# Minibinder variants against RluA

The binder covers a surface of RluA, a dual-specificity RNA pseudouridine synthase from Pseudomonadota, made of an exposed strand edge, a neighbouring helix and their flanking loops. Every structure and outcome here is computed; none comes from measurement.

Target sequence: MPDKDYHIVPFCSAPVRIIRPNKNFLFVAKPAGLLTIPGRHEENKDCLITRLQNHPKSQTATVVHRLDMATSGIMVVALSKMAHREISRQFEHRETQKHYIAVVDGLVEKDQGVIDKPMIADWPNRPKQKIDFDDGKKAITEWQVLERDTKNNRTRLKLTPITGRSHQLRLHCLELGHPILGCNLYSKNGSEHKAPRLLLHAESLTITDPKTGKPVTAKVACAF

Starting binder: MKNRFKFPLDLKGSEDEIDYWDLSLKRFKDKDGKTRYYFFFEYYDKDGELLGANSTEPFLKDDD

Structure prediction before any mutation:
Amino acid sequence: MPDKDYHIVPFCSAPVRIIRPNKNFLFVAKPAGLLTIPGRHEENKDCLITRLQNHPKSQTATVVHRLDMATSGIMVVALSKMAHREISRQFEHRETQKHYIAVVDGLVEKDQGVIDKPMIADWPNRPKQKIDFDDGKKAITEWQVLERDTKNNRTRLKLTPITGRSHQLRLHCLELGHPILGCNLYSKNGSEHKAPRLLLHAESLTITDPKTGKPVTAKVACAF
Amino acid sequence: MKNRFKFPLDLKGSEDEIDYWDLSLKRFKDKDGKTRYYFFFEYYDKDGELLGANSTEPFLKDDD
């Protein structure tokens, strides 16, 4: 069964920031609370890609990867068919490098680790995902502690997804015992109420420039 | 959705100074109480100084 959008997304007044366009692709900063692509509900059509397509310099914009609506940060968008094919291939073959910042509930004991737990859609509880060792798809997240805030009982993590499953970072942090603060879907002991937004941000993205073959990195500073 | 700017973007000599731009969706209530929307674009230099702005014509949500 296809996943359905059962909620009306609140109007997002924050801008999409375009960071130095080029002929074949753009790096953009997506605000938290903006969909990447249009939702199914007629009220959920405002999104990153539609906004880009309404500017002359990004009319040809097409999606090559997504961030969750509640996640903020850096994305790449294709402007040509060649770039779309090549950049999509890089994401499919896991040739991109992505780093996220998250603030999680509680003090994480180890300094770093790996969460290697397969995931699948939780059909009765859509849009949630669940861990499933029988039918789940491969999902791997590397993590590293950046800072422990003992006063406020929270930990800042650098997250490096090796795979790109829906809600992967959010579910994997819950599985670590430390849900991301402000996450309404994957929470424990009121962690969803400890921040006014999901504290997950895509801080950096590296791709190979489809024209030059050289690595290119873009970053958007985390505001939390 | 039609991509029509309300007025020309006058950035003569400043286009090389653009470092980033912001792309927003804006809304307001018209005289009949209906909500109208427009896309709004702001262009900034590396120091965050506004170089210019433009917008599309306002539209109703289902006006395509």

Residues belong to the binder unless marked as the target's. The binder's first strand pairs with the target's, through backbone hydrogen bonds from W21 to target I18 and from L23 to target V16. Its second strand lays F39, F41 and Y43 along target R51, N54 and H55. Each variant is built on the current lead and compared with it, beginning with the starting binder.

1. Think of N3T+W21F as a large predicted downgrade to binding. In the lead, W21 lies against target I18, P21, H55 and K57, while loop residue N3 only grazes target N54. A smaller ring may cover that patch poorly, but the variant has no reliable pose to check.

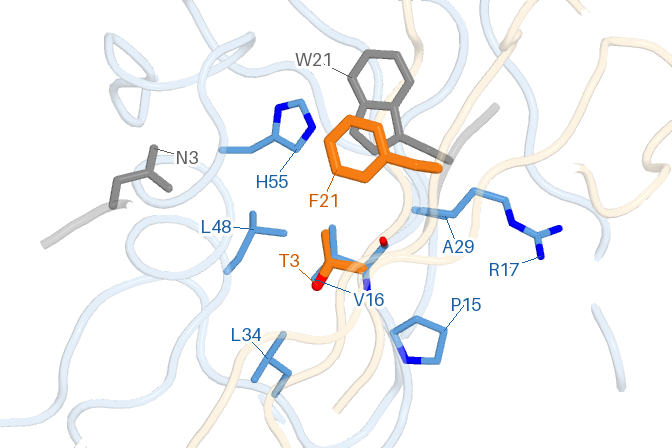
N3T+W21F overlaid on the lead's pose near target V16, R17 and H55, with old side chains gray, new ones orange and target residues blue. Only one of the repeated predictions is pictured each time, with dashes for its possible hydrogen bonds; the text goes by what most predictions agree on, which may be fewer bonds.

2. Predicted affinity for D22V+Y37I: a steep decline from the current lead. Valine cannot keep the salt bridge from D22 to target R17, and isoleucine lacks the ring that Y37 rests on target F11. Either loss could explain why the binder cannot be placed with confidence.

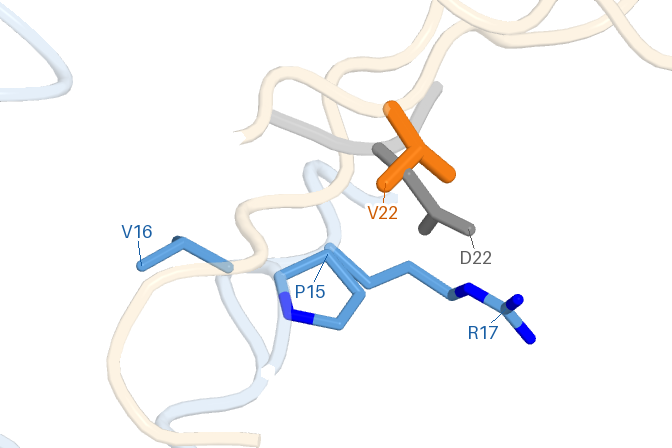
D22V overlaid on the lead's pose, beside target P15, V16 and R17.

3. In the F5I+R27E variant, the modelled interaction is greatly weakened. Loop residue F5 originally touches target P56, and first-strand R27 leans on target F11. Both swaps shorten a contacting side chain and one reverses a charge, but no dependable pose shows which matters.

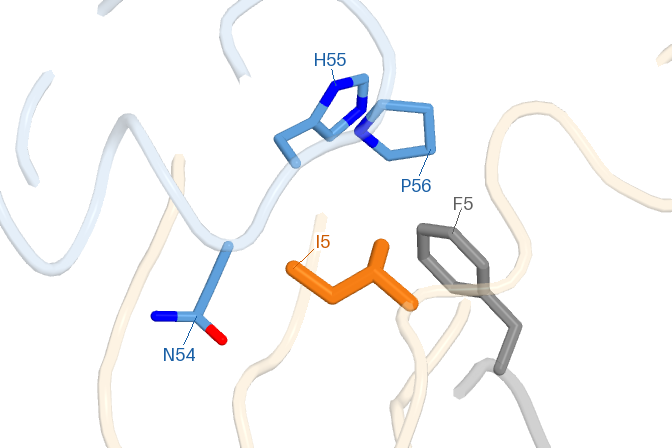
F5I overlaid on the lead's pose, beside target N54, H55 and P56.

4. With N3R+D22A, the binder is expected to bind far worse. Its placement is uncertain, and alanine, like valine, offers target R17 no negative charge. That points to the salt bridge, although D22 again changes alongside another residue.

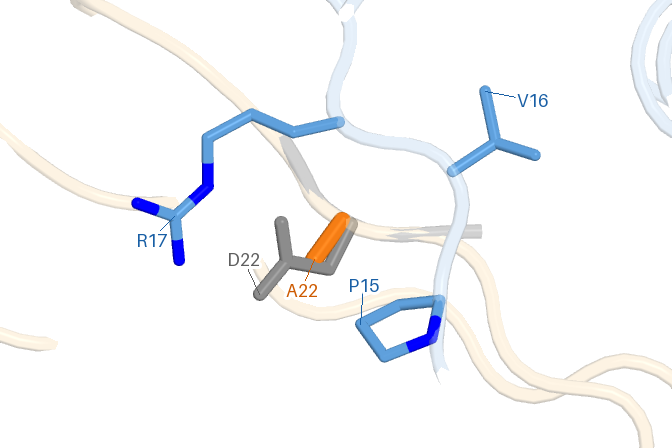
D22A overlaid on the lead's pose, near target P15, V16 and R17.

5. Think of N3K+L23I as a major downgrade to predicted binding. L23 nestles among target I18, R51 and L52. Isoleucine stays hydrophobic but branches nearer the backbone, while lysine adds charge to the loop. No trustworthy complex emerges, so the cause stays open.

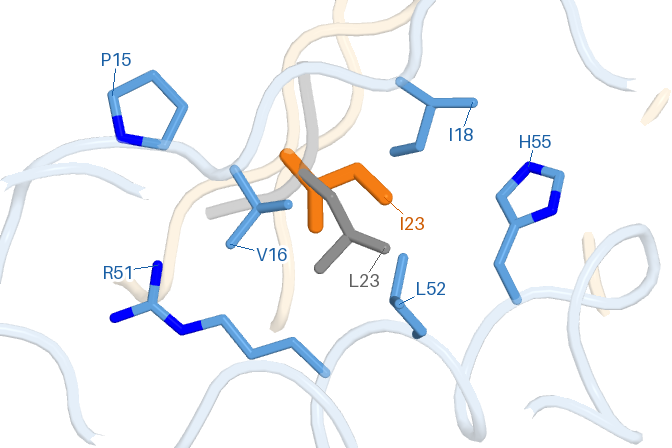
L23I overlaid on the lead's pose, among target I18, R51 and L52.

6. Predicted affinity for R27G+F41L: a decline from the current lead. Glycine keeps almost none of R27's contact with target F11. L41 still reaches target H55 but loses target N54, and nearby Y43 gives up both its hydrogen bond and its packing with target H55. Thinner coverage of either patch could be responsible.

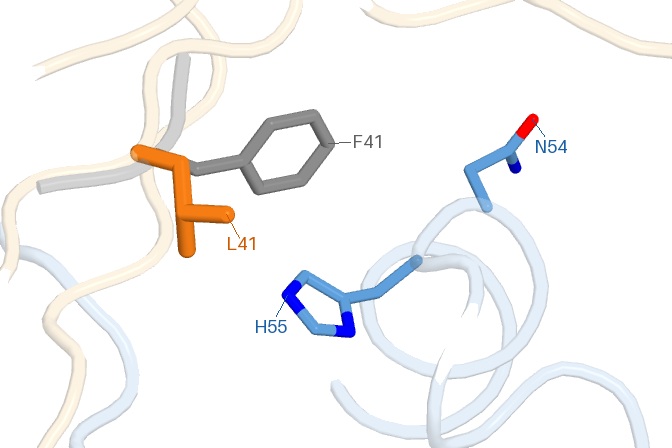
F41L beside target N54 and H55.

7. In the Y20E+L23F variant, the computed interaction is much weaker. Glutamate removes the ring lying against target R17, and phenylalanine may be too bulky for the space between target I18 and L52. Without a credible pose, both explanations are tentative.

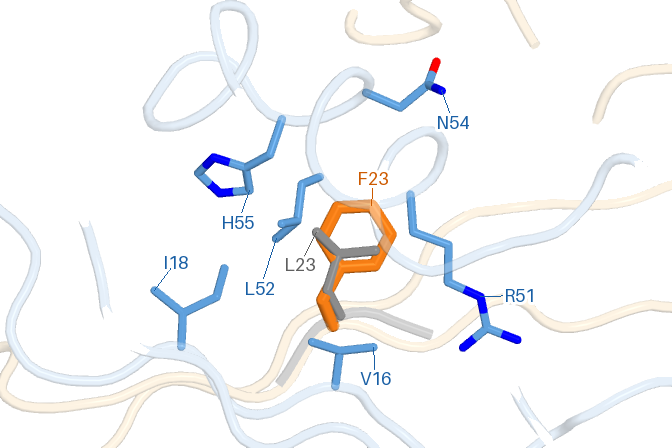
L23F among target V16, I18, R51 and L52.

8. With Y20H+W21Y, the binder is predicted to bind about equally well. H20 still lies against target R17. Y21 keeps the backbone bond to target I18 and contact with target I18 and H55, but no longer reaches target P21 or K57. Y43 also stops packing against target H55. Smaller polar rings appear tolerable here, but the lead stays unchanged.

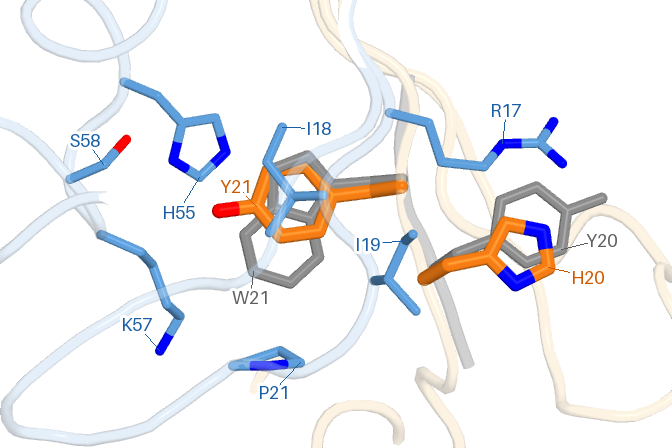
Y20H+W21Y near target R17, I18, P21, H55 and K57.

9. Think of L23R+F41L as a severe downgrade to modelled binding. Arginine brings charge to the hydrophobic site beside target I18 and L52, where burying it is probably costly. F41L, which removes a ring from target N54 and H55, may contribute too. No reliable pose is found.

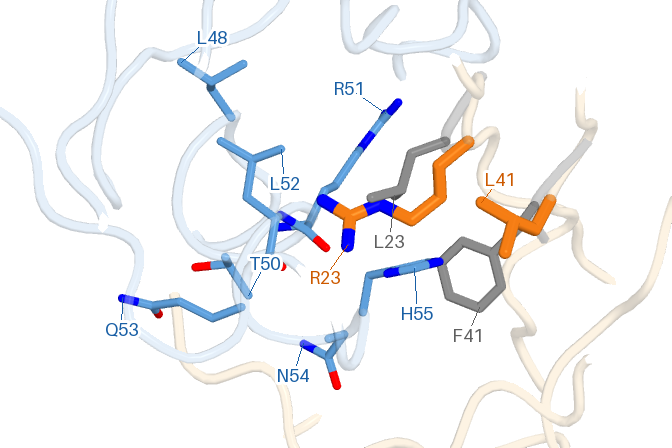
L23R+F41L overlaid on the lead's pose, near target R51, L52, N54 and H55.

10. Predicted affinity for K6V+F7L: an improvement, making this the current lead. Neither loop position has a steady target contact beforehand. V6 now sits against target P56 in place of F5, while L7 remains uninvolved. M1 meets target T50 and D22 adds packing against target R17, although Y43 loses its packing against target H55. Valine plausibly suits the nonpolar proline ring, but its effect is not isolated.

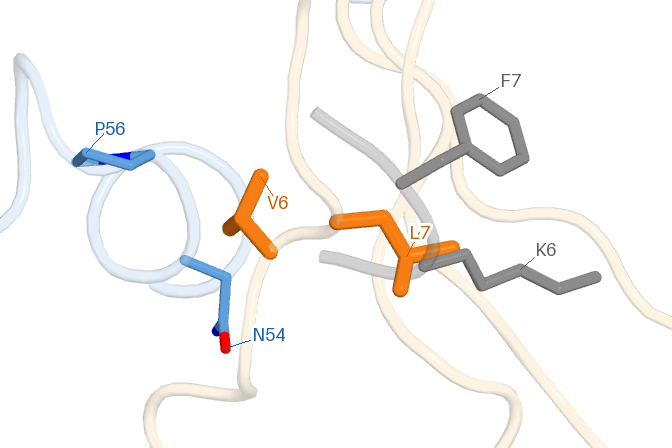
K6V+F7L near target N54 and P56, with the old binder overlaid on the new pose.

11. In the Y20E+S24H variant, the predicted interaction is sharply weakened. E20 touches target I19 instead of target R17, forming no salt bridge despite its charge. H24 contacts target P15 as serine does. Along the same strand, W21 loses packing against target H55, and L23 against target R51. Both Y20E variants fare badly, suggesting that a ring serves position 20 better.

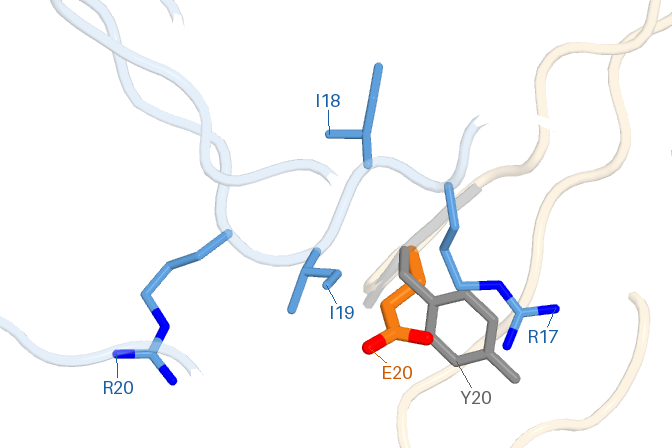
Y20E beside target R17, I18 and I19.

12. With F5K+W21Y, the binder is expected to bind better, and this becomes the current lead. Position 5 has no steady target contact before or after, so lysine may simply suit an exposed loop. Y21 holds target I18 and H55 while releasing target P21 and K57. R4 gains a hydrogen bond to target N54, and M1 trades target T50 for target Q59. Since W21Y also appears in a neutral variant, the gain may come from the loop.

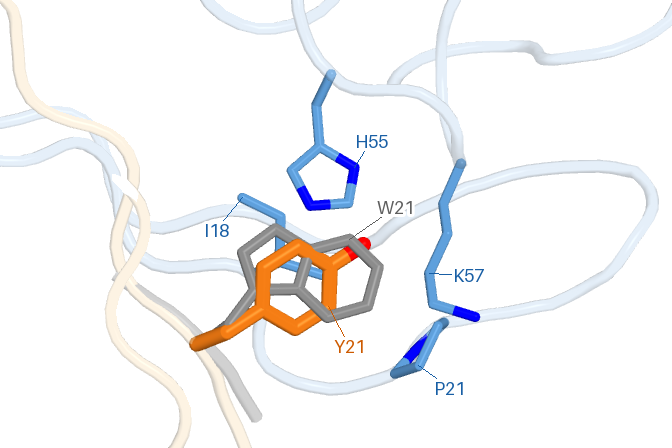
W21Y among target I18, P21, H55 and K57.

13. Think of L23P+F39Y as a large downgrade to computed binding. P23 retains a backbone bond to target V16, but loses the lead's backbone hydrogen bond to target R51 and its contacts with target L52 and H55. Proline is rigid and lacks an amide hydrogen, so it probably fits this strand poorly. Y39 preserves contact with target R51 and N54. Y21 gains a hydrogen bond to target S58, while R4 loses its own to target N54.

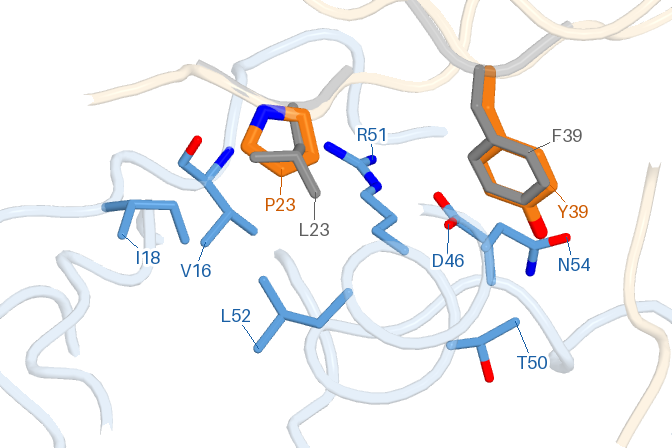
L23P+F39Y near target V16, I18, R51, L52 and N54.

14. Predicted affinity for M1N+Y43H: no clear departure from the current lead, which is kept. M1 touches target Q53, N54 and Q59, whereas asparagine only brushes target Q53. H43 preserves the hydrogen bond to target H55. The terminal contacts therefore seem dispensable, unless the two swaps offset each other.

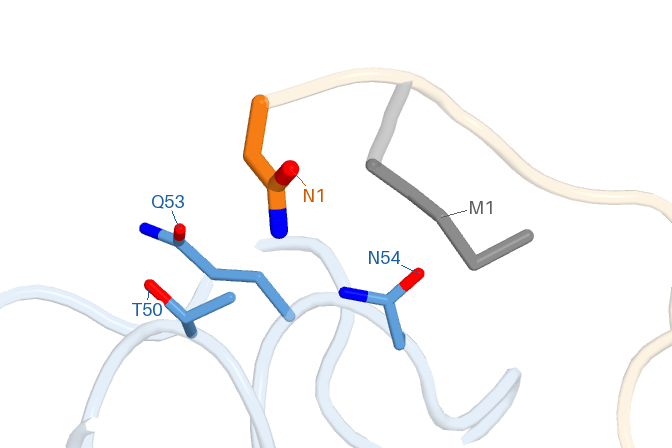
M1N near target T50, Q53 and N54, with the old binder overlaid on the new pose.

15. In the R4T+V6Y variant, the modelled interaction is weakened. Threonine drops R4's hydrogen bond to target N54. Y6 keeps contact with target P56, adds contact with target N54 and hydrogen-bonds to that residue's backbone. However, M1 leaves target Q59, and L23 loses its backbone bond to target R51. The larger ring's new contacts apparently do not repay these losses.

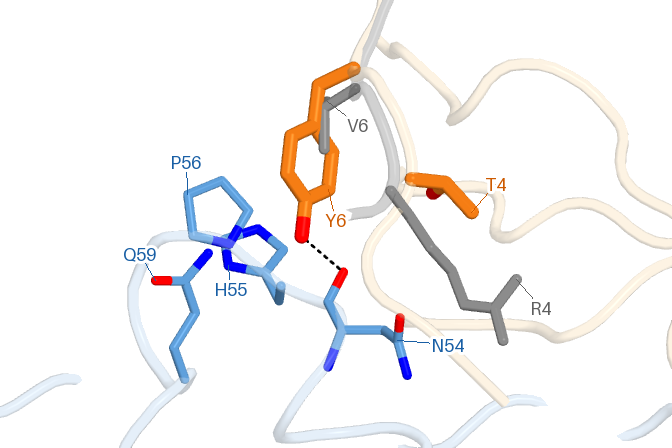
R4T+V6Y beside target N54, H55, P56 and Q59.

16. With E17D+L23I, the binder is predicted to bind better, and both swaps enter the current lead. Loop position 17 has no steady target contact in either form. I23 keeps leucine's backbone bonds and its contacts with target I18, L52 and H55, and adds packing against target R51. Isoleucine's preference for strands may help, though E17D could contribute. The poor result of variant 5 may thus reflect N3K or the earlier sequence background.

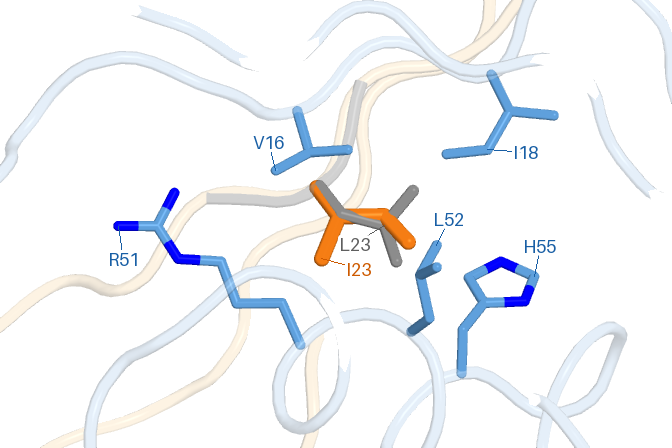
L23I among target V16, I18, R51, L52 and H55.

17. Think of L25D+F41V as a steep predicted downgrade to binding. First-strand L25 lies against target F11 and D46. Aspartate stays there, placing two negative charges close together, which probably repel. V41 scarcely reaches target H55, and R4 loses its hydrogen bond to target N54. L7 gains a backbone bond to target N54 and contact with target H55, evidently too little to compensate.

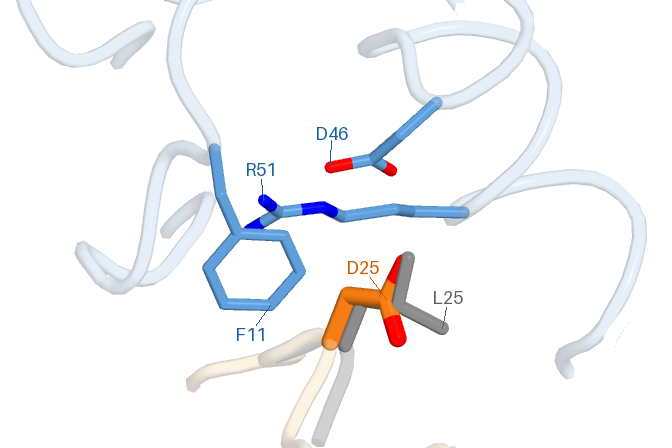
L25D beside target F11, D46 and R51.

The best design overall is variant 16, which carries F5K+K6V+F7L+E17D+W21Y+L23I. It is predicted to bind far better than the start, and its interface is modelled with confidence.

Final binder: MKNRKVLPLDLKGSEDDIDYYDISLKRFKDKDGKTRYYFFFEYYDKDGELLGANSTEPFLKDDD

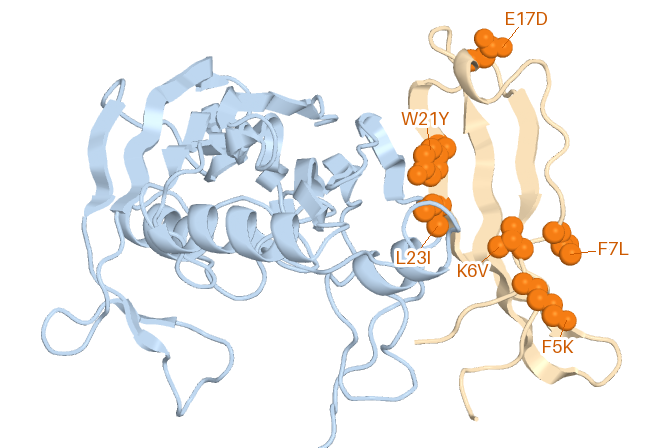
The final complex, with the target pale blue, the binder pale orange and side chains that differ from the start as orange spheres.

The predictions favor a strand paired with target V16 and I18, although every side-chain preference is inferred from paired swaps. Along that strand, they favor a ring at 20 and aspartate at 22 against target R17, tyrosine or tryptophan at 21 over target I18 and H55, and isoleucine or leucine at 23 between the target's strand and helix. L25, R27 and Y37 cover target F11. F39 meets target R51 and N54, while F41 and a hydrogen-bonding ring at 43 engage target H55.

At the rim, the best model places a small hydrophobic residue at 6 against target P56 and hydrogen-bonds R4 to target N54. It also has untested salt bridges from E15 to target K57 and from K61 to target E43. The predictions disfavor acids at 20 or 25, loss of the acid at 22, phenylalanine, arginine or proline at 23, and smaller side chains at 27 or 41. N3 also deserves caution: it makes little contact, yet every variant that changes it is predicted to bind far worse.